# Editing a nanobody against a DUF2187 protein

The target was a DUF2187 domain-containing protein from Erysipelotrichaceae.

Target sequence: MLMNRFNLGDIVYFIANGYHIREATVIRTGSGFCTIKFNDNETPAGTRVRVSKLFHTKQEAEVVVEKAHNTLLY

Starting nanobody (VHH), numbered sequentially rather than by an antibody scheme: QLQLVESGGGLVQAGGSLRLSCTASGSSYAMGWFRQGPGKEREFVASIIVGNGNTYYVDSVKGRFTISRDNAKNTLYLQMNSLKSEDTAVYYCAAKVGRGGSRYDHWGKGTRVTVSS

Here is the predicted structure of the unmutated complex.
Amino acid sequence: MLMNRFNLGDIVYFIANGYHIREATVIRTGSGFCTIKFNDNETPAGTRVRVSKLFHTKQEAEVVVEKAHNTLLY
Amino acid sequence: QLQLVESGGGLVQAGGSLRLSCTASGSSYAMGWFRQGPGKEREFVASIIVGNGNTYYVDSVKGRFTISRDNAKNTLYLQMNSLKSEDTAVYYCAAKVGRGGSRYDHWGKGTRVTVSS
């Protein structure tokens, strides 16, 4: 499994504010970071994020959000 | 199965323009252009999200290339202006149909662009 490899043009998922999953496109890579532009918003500025904050699928990000939610409740 | 057919490639002098087309046999979530230059890996050029029309570009083509789509014709375009020798490549149309873990999952056979000085 190539968990943290991302290429330019990839559609990826980022967890904002602890629970809000946003879809983005990778426009720059390097040095353990990617620059992404969000696919769903009115403000398409690039955002530089660590590769560890990105997911290949929405489902993978949903699992992380669900675990974080369950940890807070229990 | 989604099929993608590129056209519009050719020989052009540096500073010139070309318009590439890609006709898709059906709908998709996202479409894009990738290119592979001599001796290089295939690289991202530009993409569009079909539903909202948002576009994305690699830095080296910003301001020179424009991606667009005609929804009625299921046709993706790449307008390439101010062409440079570094733009010489086989250009591939790609589409992402599924929202799963795979990147772009459908690819055309490519159209060759040669930029001469």

All structures and binding effects described here were computed, and none was tested by experiment.

## Step 1: Lys96Val

Lys96Val in the binder left predicted binding about the same as that of the starting design, which remained the running best. Lysine had rested against target Ile11, probably through the hydrocarbon part of its side chain, whereas the shorter valine hardly reached it. The salt bridge from binder Arg103 to target Asp10 also disappeared, so neither contact seemed essential here.

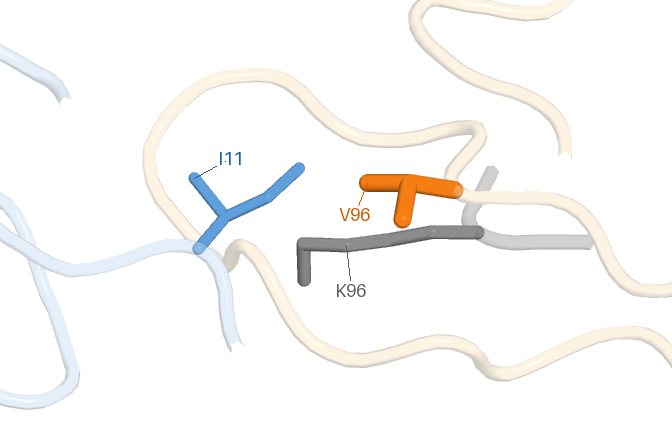
Lys96Val beside target Ile11, with the old side chain in gray, the new one in orange and the target in blue. The close-ups each come from a single predicted structure, whose polar contacts are dashed; the text follows the consensus of the predictions, so the two can differ.

## Step 2: Tyr56Leu

Tyr56Leu was predicted to weaken binding greatly and was dropped. The binder's tyrosine had lain against target Thr25, Ile27, Lys37 and Asn39 and hydrogen-bonded to Asn39. With leucine, the nanobody could not be placed reliably. Hydrophobic character alone apparently could not replace a flat ring with a polar tip.

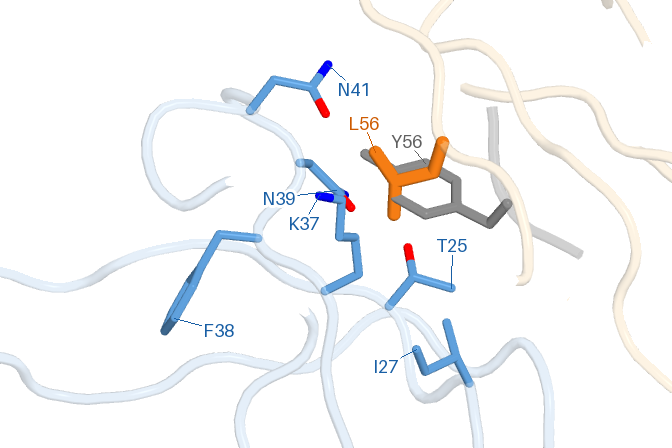
Tyr56Leu with target Thr25, Ile27, Lys37, Phe38, Asn39 and Asn41.

## Step 3: Gly101Asp

Gly101Asp left the modelled interaction essentially unchanged and was not kept. Like glycine, aspartate only grazed target His56 and Thr57, though it also brushed Ile11 and Tyr13. The backbone of binder Gly100 gained a hydrogen bond to target Tyr13, and binder Ser102 formed a backbone-to-backbone hydrogen bond with target His56. Loss of the salt bridge between binder Arg103 and target Asp10 may have offset these gains.

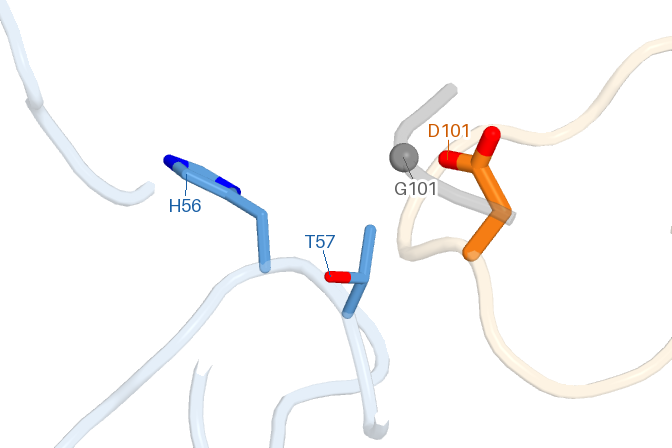
Gly101Asp near target His56 and Thr57.

## Step 4: Tyr104Ile

With Tyr104Ile, the modelled interaction got much weaker, and the edit was discarded. The binder's tyrosine had made only glancing contact with target Gly9 and Ile11, too little to explain why the variant had no dependable bound arrangement. The ring may have supported the nanobody's own binding loop.

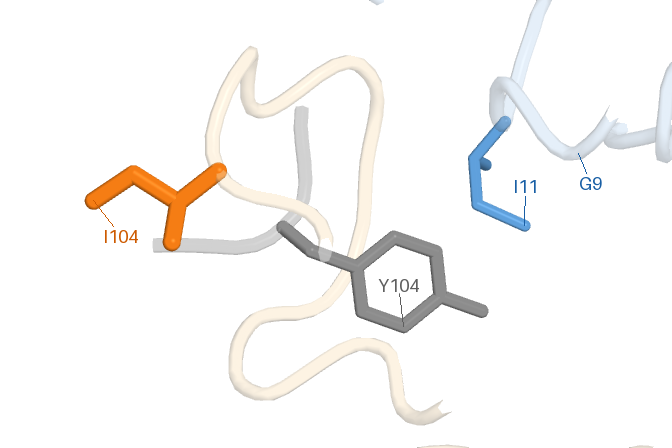
Tyr104Ile beside target Gly9 and Ile11.

## Step 5: Ile49Val

Ile49Val was predicted to weaken binding sharply, so the running best kept isoleucine. That side chain had packed against Asn39 in a target loop. Valine is only one carbon smaller, yet no convincing complex emerged, suggesting that the fit depended on isoleucine's full reach.

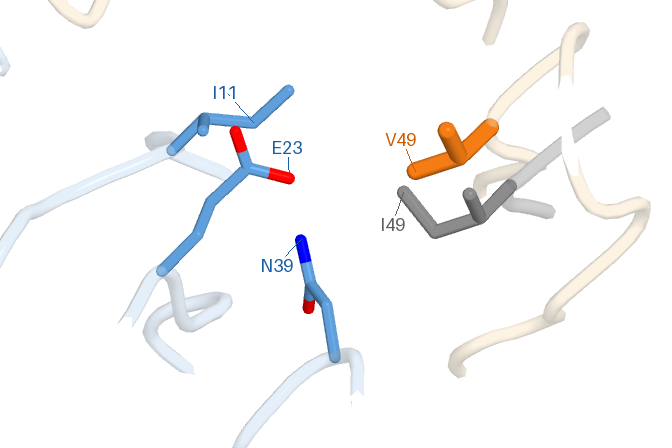
Ile49Val with target Ile11, Glu23 and Asn39.

## Step 6: Ile49Gln

Ile49Gln made the modelled interaction far weaker and was rejected. Glutamine could in principle hydrogen-bond with target Asn39, but the binder's position became uncertain and no such contact could be established. A flexible polar chain seemed a poor substitute for isoleucine's branched nonpolar surface.

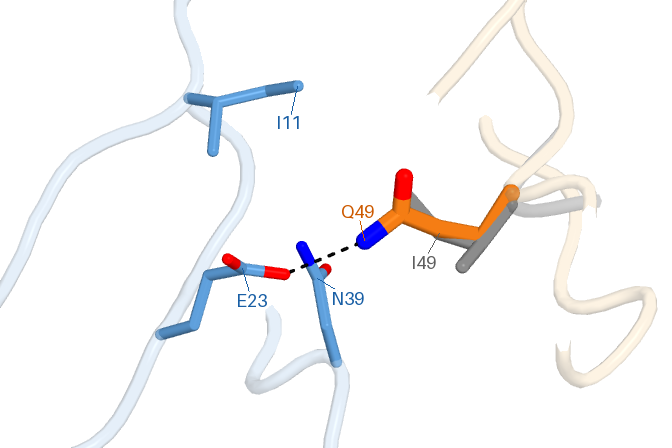
Ile49Gln with target Ile11, Glu23 and Asn39.

## Step 7: Ser47Thr

Ser47Thr was predicted to weaken binding by a large margin and was set aside. The binder's serine had only skimmed target Thr25, and the threonine variant gave no trustworthy placement. Because threonine retains the hydroxyl and adds a methyl group, crowding was a plausible cause, although the contacts did not show it.

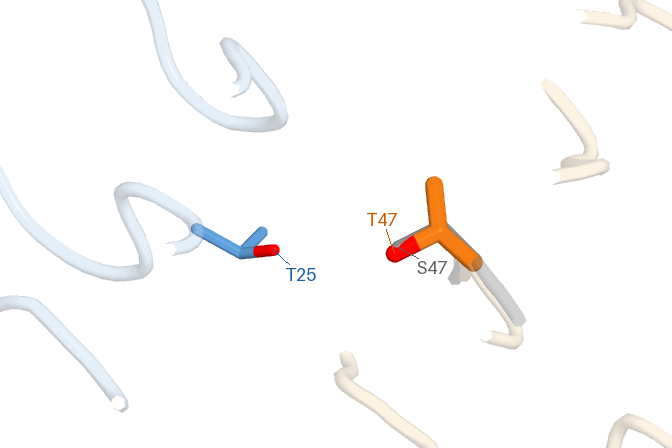
Ser47Thr beside target Thr25.

## Step 8: Tyr56Asp

After Tyr56Asp, the modelled interaction got much weaker, and tyrosine stayed. A carboxylate might have paired with target Lys37, but the complex could not be modelled with confidence. Aspartate was probably too short and polar to cover the surface that the ring had spanned across target Thr25, Ile27, Lys37 and Asn39.

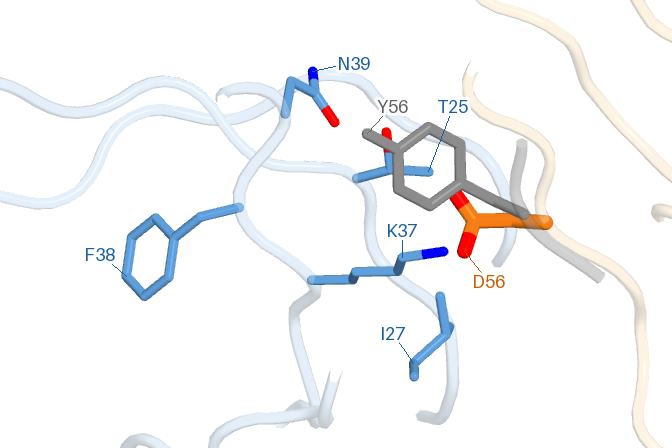
Tyr56Asp with target Thr25, Ile27, Lys37, Phe38 and Asn39.

## Step 9: Lys96Phe

Lys96Phe was predicted to weaken binding severely and was not carried forward. A nonpolar ring might have suited lysine's partner, target Ile11, but the nanobody no longer had a well-defined position. Since valine had been tolerated, the rigid bulk of phenylalanine was a likelier cause than the lost charge.

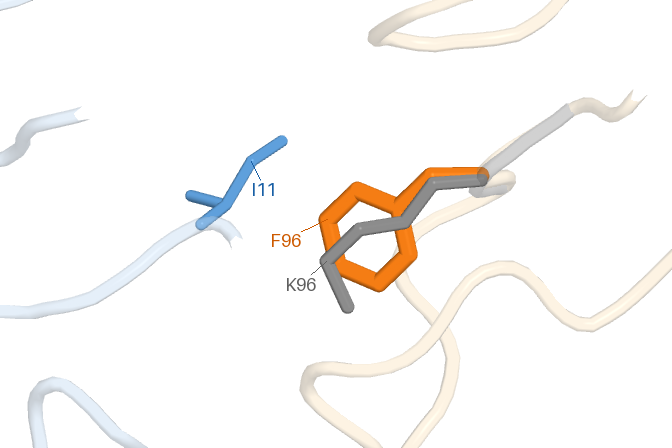
Lys96Phe, overlaid on the earlier design's pose, beside target Ile11.

## Step 10: Tyr56Glu

Tyr56Glu made the modelled interaction far weaker and was dropped. Glutamate reaches farther than aspartate, but it too yielded no reliable complex in place of tyrosine's packing and its hydrogen bond to target Asn39. Together, the leucine, aspartate and glutamate variants pointed to a need for the ring, its hydroxyl or both.

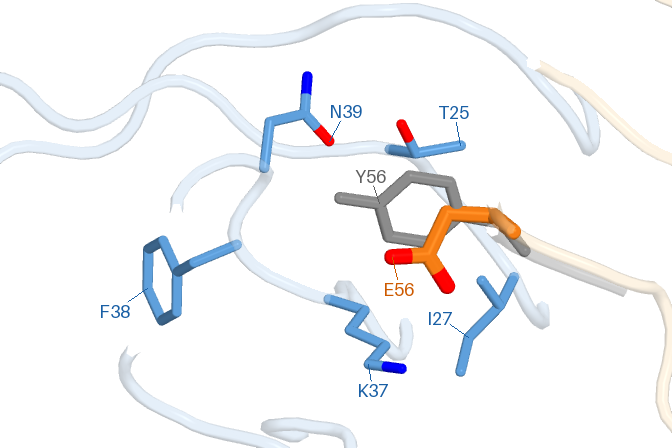
Tyr56Glu with target Thr25, Ile27, Lys37, Phe38 and Asn39.

## Step 11: Arg99Asn

Arg99Asn had no clear effect on predicted binding, and the running best stood. The binder's arginine had formed a salt bridge with target Glu23, while asparagine found no lasting partner. Binder Lys62 also came near the similarly charged target Lys37. The bridge apparently contributed little, as is common when water competes for charged groups.

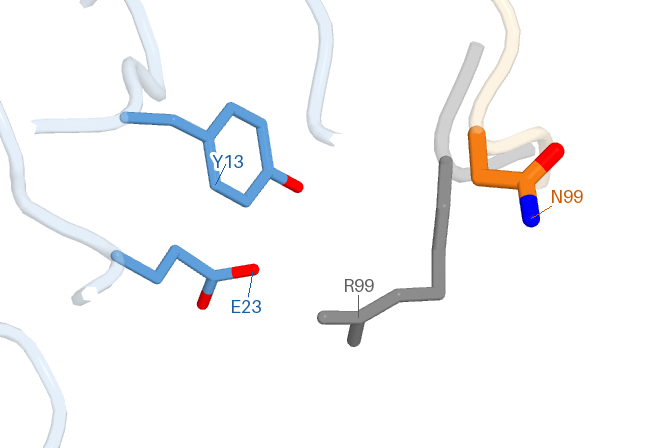
Arg99Asn near target Tyr13 and Glu23.

## Step 12: Arg103Ile

With Arg103Ile, the modelled interaction stayed about as strong, and the edit was not retained. Arginine had both packed against target Asp10 and formed a salt bridge with it, whereas isoleucine made no persistent contact. A new hydrogen bond from the backbone of binder Gly101 to target Tyr13 may have compensated.

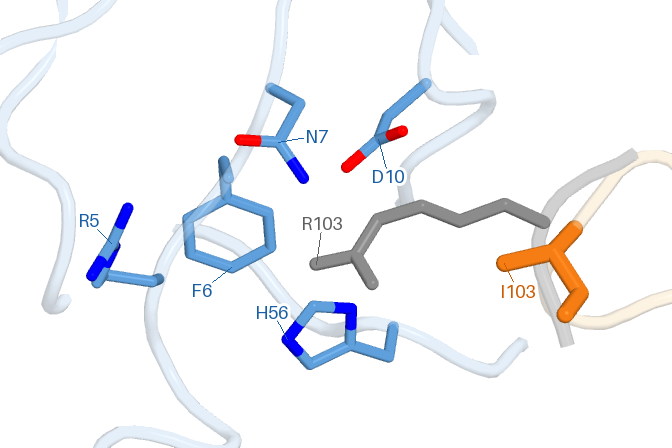
Arg103Ile with target Arg5, Phe6, Asn7, Asp10 and His56.

## Step 13: Arg99Ser

Arg99Ser was predicted to leave binding roughly unchanged, so the starting design was still the running best. Serine gave up the salt bridge to target Glu23 and only brushed that residue and target Tyr13. Like asparagine, it suggested that binder position 99 needed neither length nor positive charge.

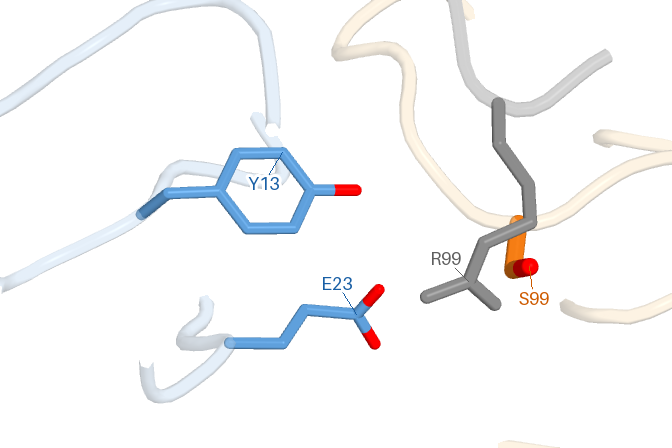
Arg99Ser near target Tyr13 and Glu23.

## Step 14: Gly101Thr

Gly101Thr was predicted to strengthen binding, and the variant became the running best. Threonine, like glycine, touched target His56 and Thr57 only lightly, but neighbouring binder Ser102 gained a backbone-to-backbone hydrogen bond with His56. Meanwhile, binder Tyr29 lost its hydrogen bond and packing with target Glu23, and binder Lys62 approached the like charge of target Lys37.

Replacing flexible glycine may have steadied the loop against the target. Aspartate had produced the same backbone bond without a predicted gain, however, so threonine's branched shape or lack of charge probably mattered as well.

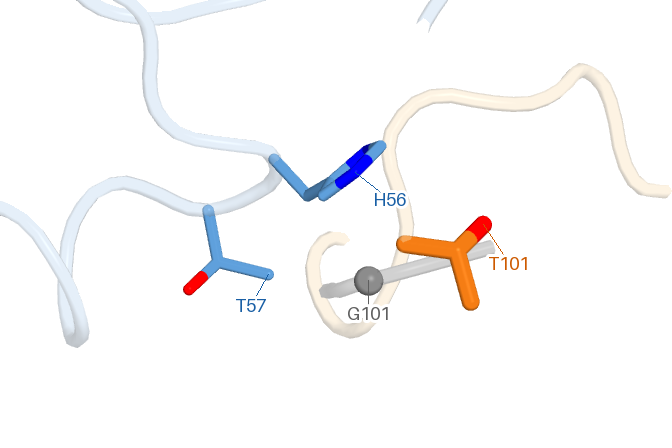
Gly101Thr near target His56 and Thr57.

## Step 15: Tyr29His

When Tyr29His was added to the Thr101 design, the modelled interaction got stronger, and both edits were carried forward in the running best. Tyrosine had been left packing against target Ile11. Histidine instead lay against target Glu23 and hydrogen-bonded to it, recovering the contacts lost in the previous step. Its smaller polar ring may have presented a donor to the carboxylate more easily. The gain came even though binder Tyr56 stopped packing against target Ile27.

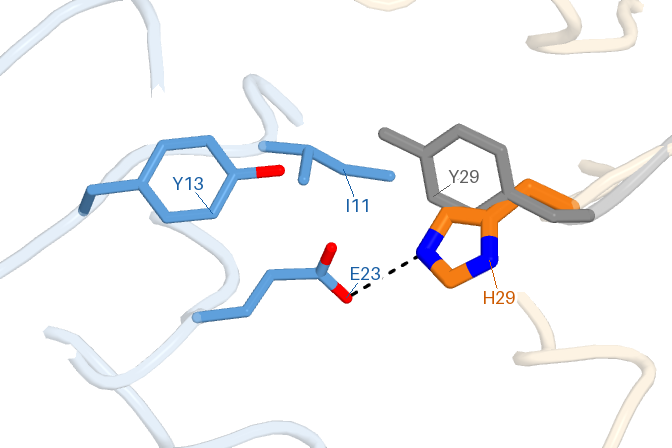
Tyr29His with target Ile11, Tyr13 and Glu23.

## Step 16: Ile49Val with His29 and Thr101

Ile49Val, now made alongside His29 and Thr101, was predicted to weaken binding and was rejected. Valine still packed against target Asn39, but binder Tyr56 lost a hydrogen bond to the backbone of target Phe38. A new one from binder Arg103 to the backbone of target Arg5 evidently did not make up the difference. The penalty was milder than in step 5, perhaps because the retained edits helped hold the complex in place.

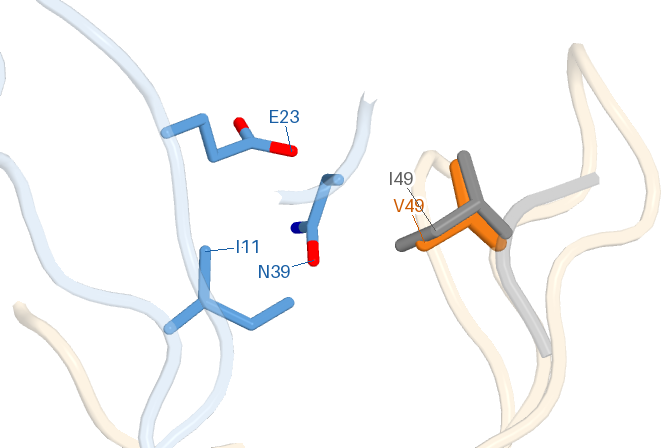
Ile49Val beside target Ile11, Glu23 and Asn39.

## Step 17: Arg103Gly

Arg103Gly made the modelled interaction weaker and was discarded. Arginine had rested against target Asn7 and Asp10, with a salt bridge to the latter, and glycine kept no stable contact. Isoleucine had also lost contact in step 12, yet without penalty. Glycine may therefore have loosened the loop, or arginine may have mattered more in this later design.

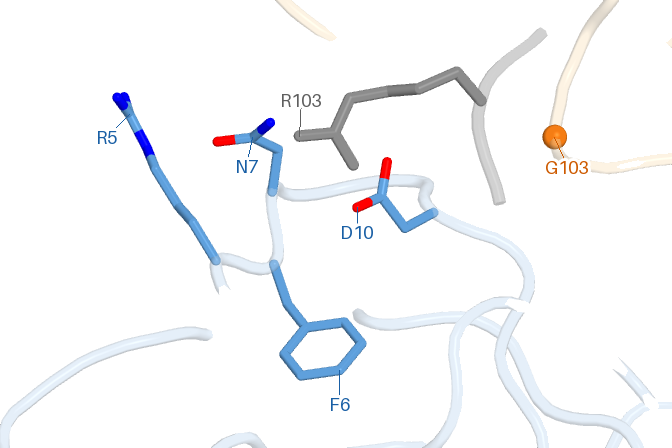
Arg103Gly with target Arg5, Phe6, Asn7 and Asp10.

## The final design: Tyr29His and Gly101Thr

The best design overall combined Tyr29His and Gly101Thr. It was predicted to bind far more strongly than the starting nanobody, and its interface was modelled with confidence.

Final sequence: QLQLVESGGGLVQAGGSLRLSCTASGSSHAMGWFRQGPGKEREFVASIIVGNGNTYYVDSVKGRFTISRDNAKNTLYLQMNSLKSEDTAVYYCAAKVGRGTSRYDHWGKGTRVTVSS

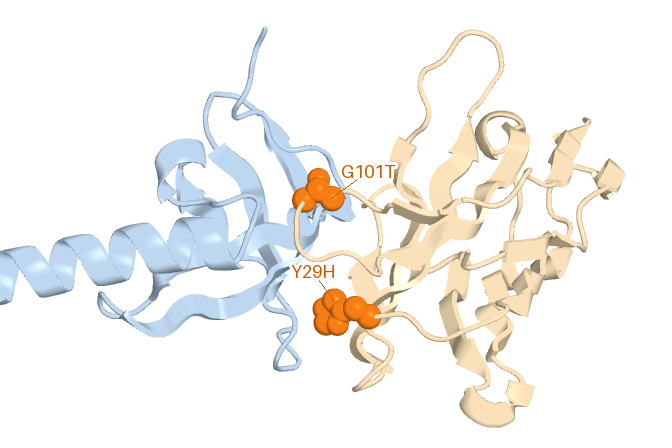
The final complex, with the target in pale blue, the binder in pale orange and the edited His29 and Thr101 side chains as orange spheres.

## What the predictions favored for this target

The predictions favored a close fit around target Asn39 and the adjoining strands, with tyrosine at binder position 56 and isoleucine at 49. Binder Asn52 and Asn54 hydrogen-bonded to that target loop's backbone, binder Phe44 covered target Leu8 and Gly9, and binder Asp59 paired with target Arg28, though these positions were never edited.

The predicted gains came from histidine at binder position 29, facing target Glu23, and neutral, branched threonine at 101. Next to that threonine, binder Ser102 ended up making backbone hydrogen bonds with target Ile11 and His56. Positive charges at binder positions 96, 99 and 103 were individually dispensable in the starting design.

On the binder, the models argued against aliphatic or acidic replacements for Tyr56, a shorter or polar residue at 49, an aromatic ring at 96 and glycine at 103. They also favored keeping small Ser47 and aromatic Tyr104, where slight contact with the target did not mean freedom to substitute.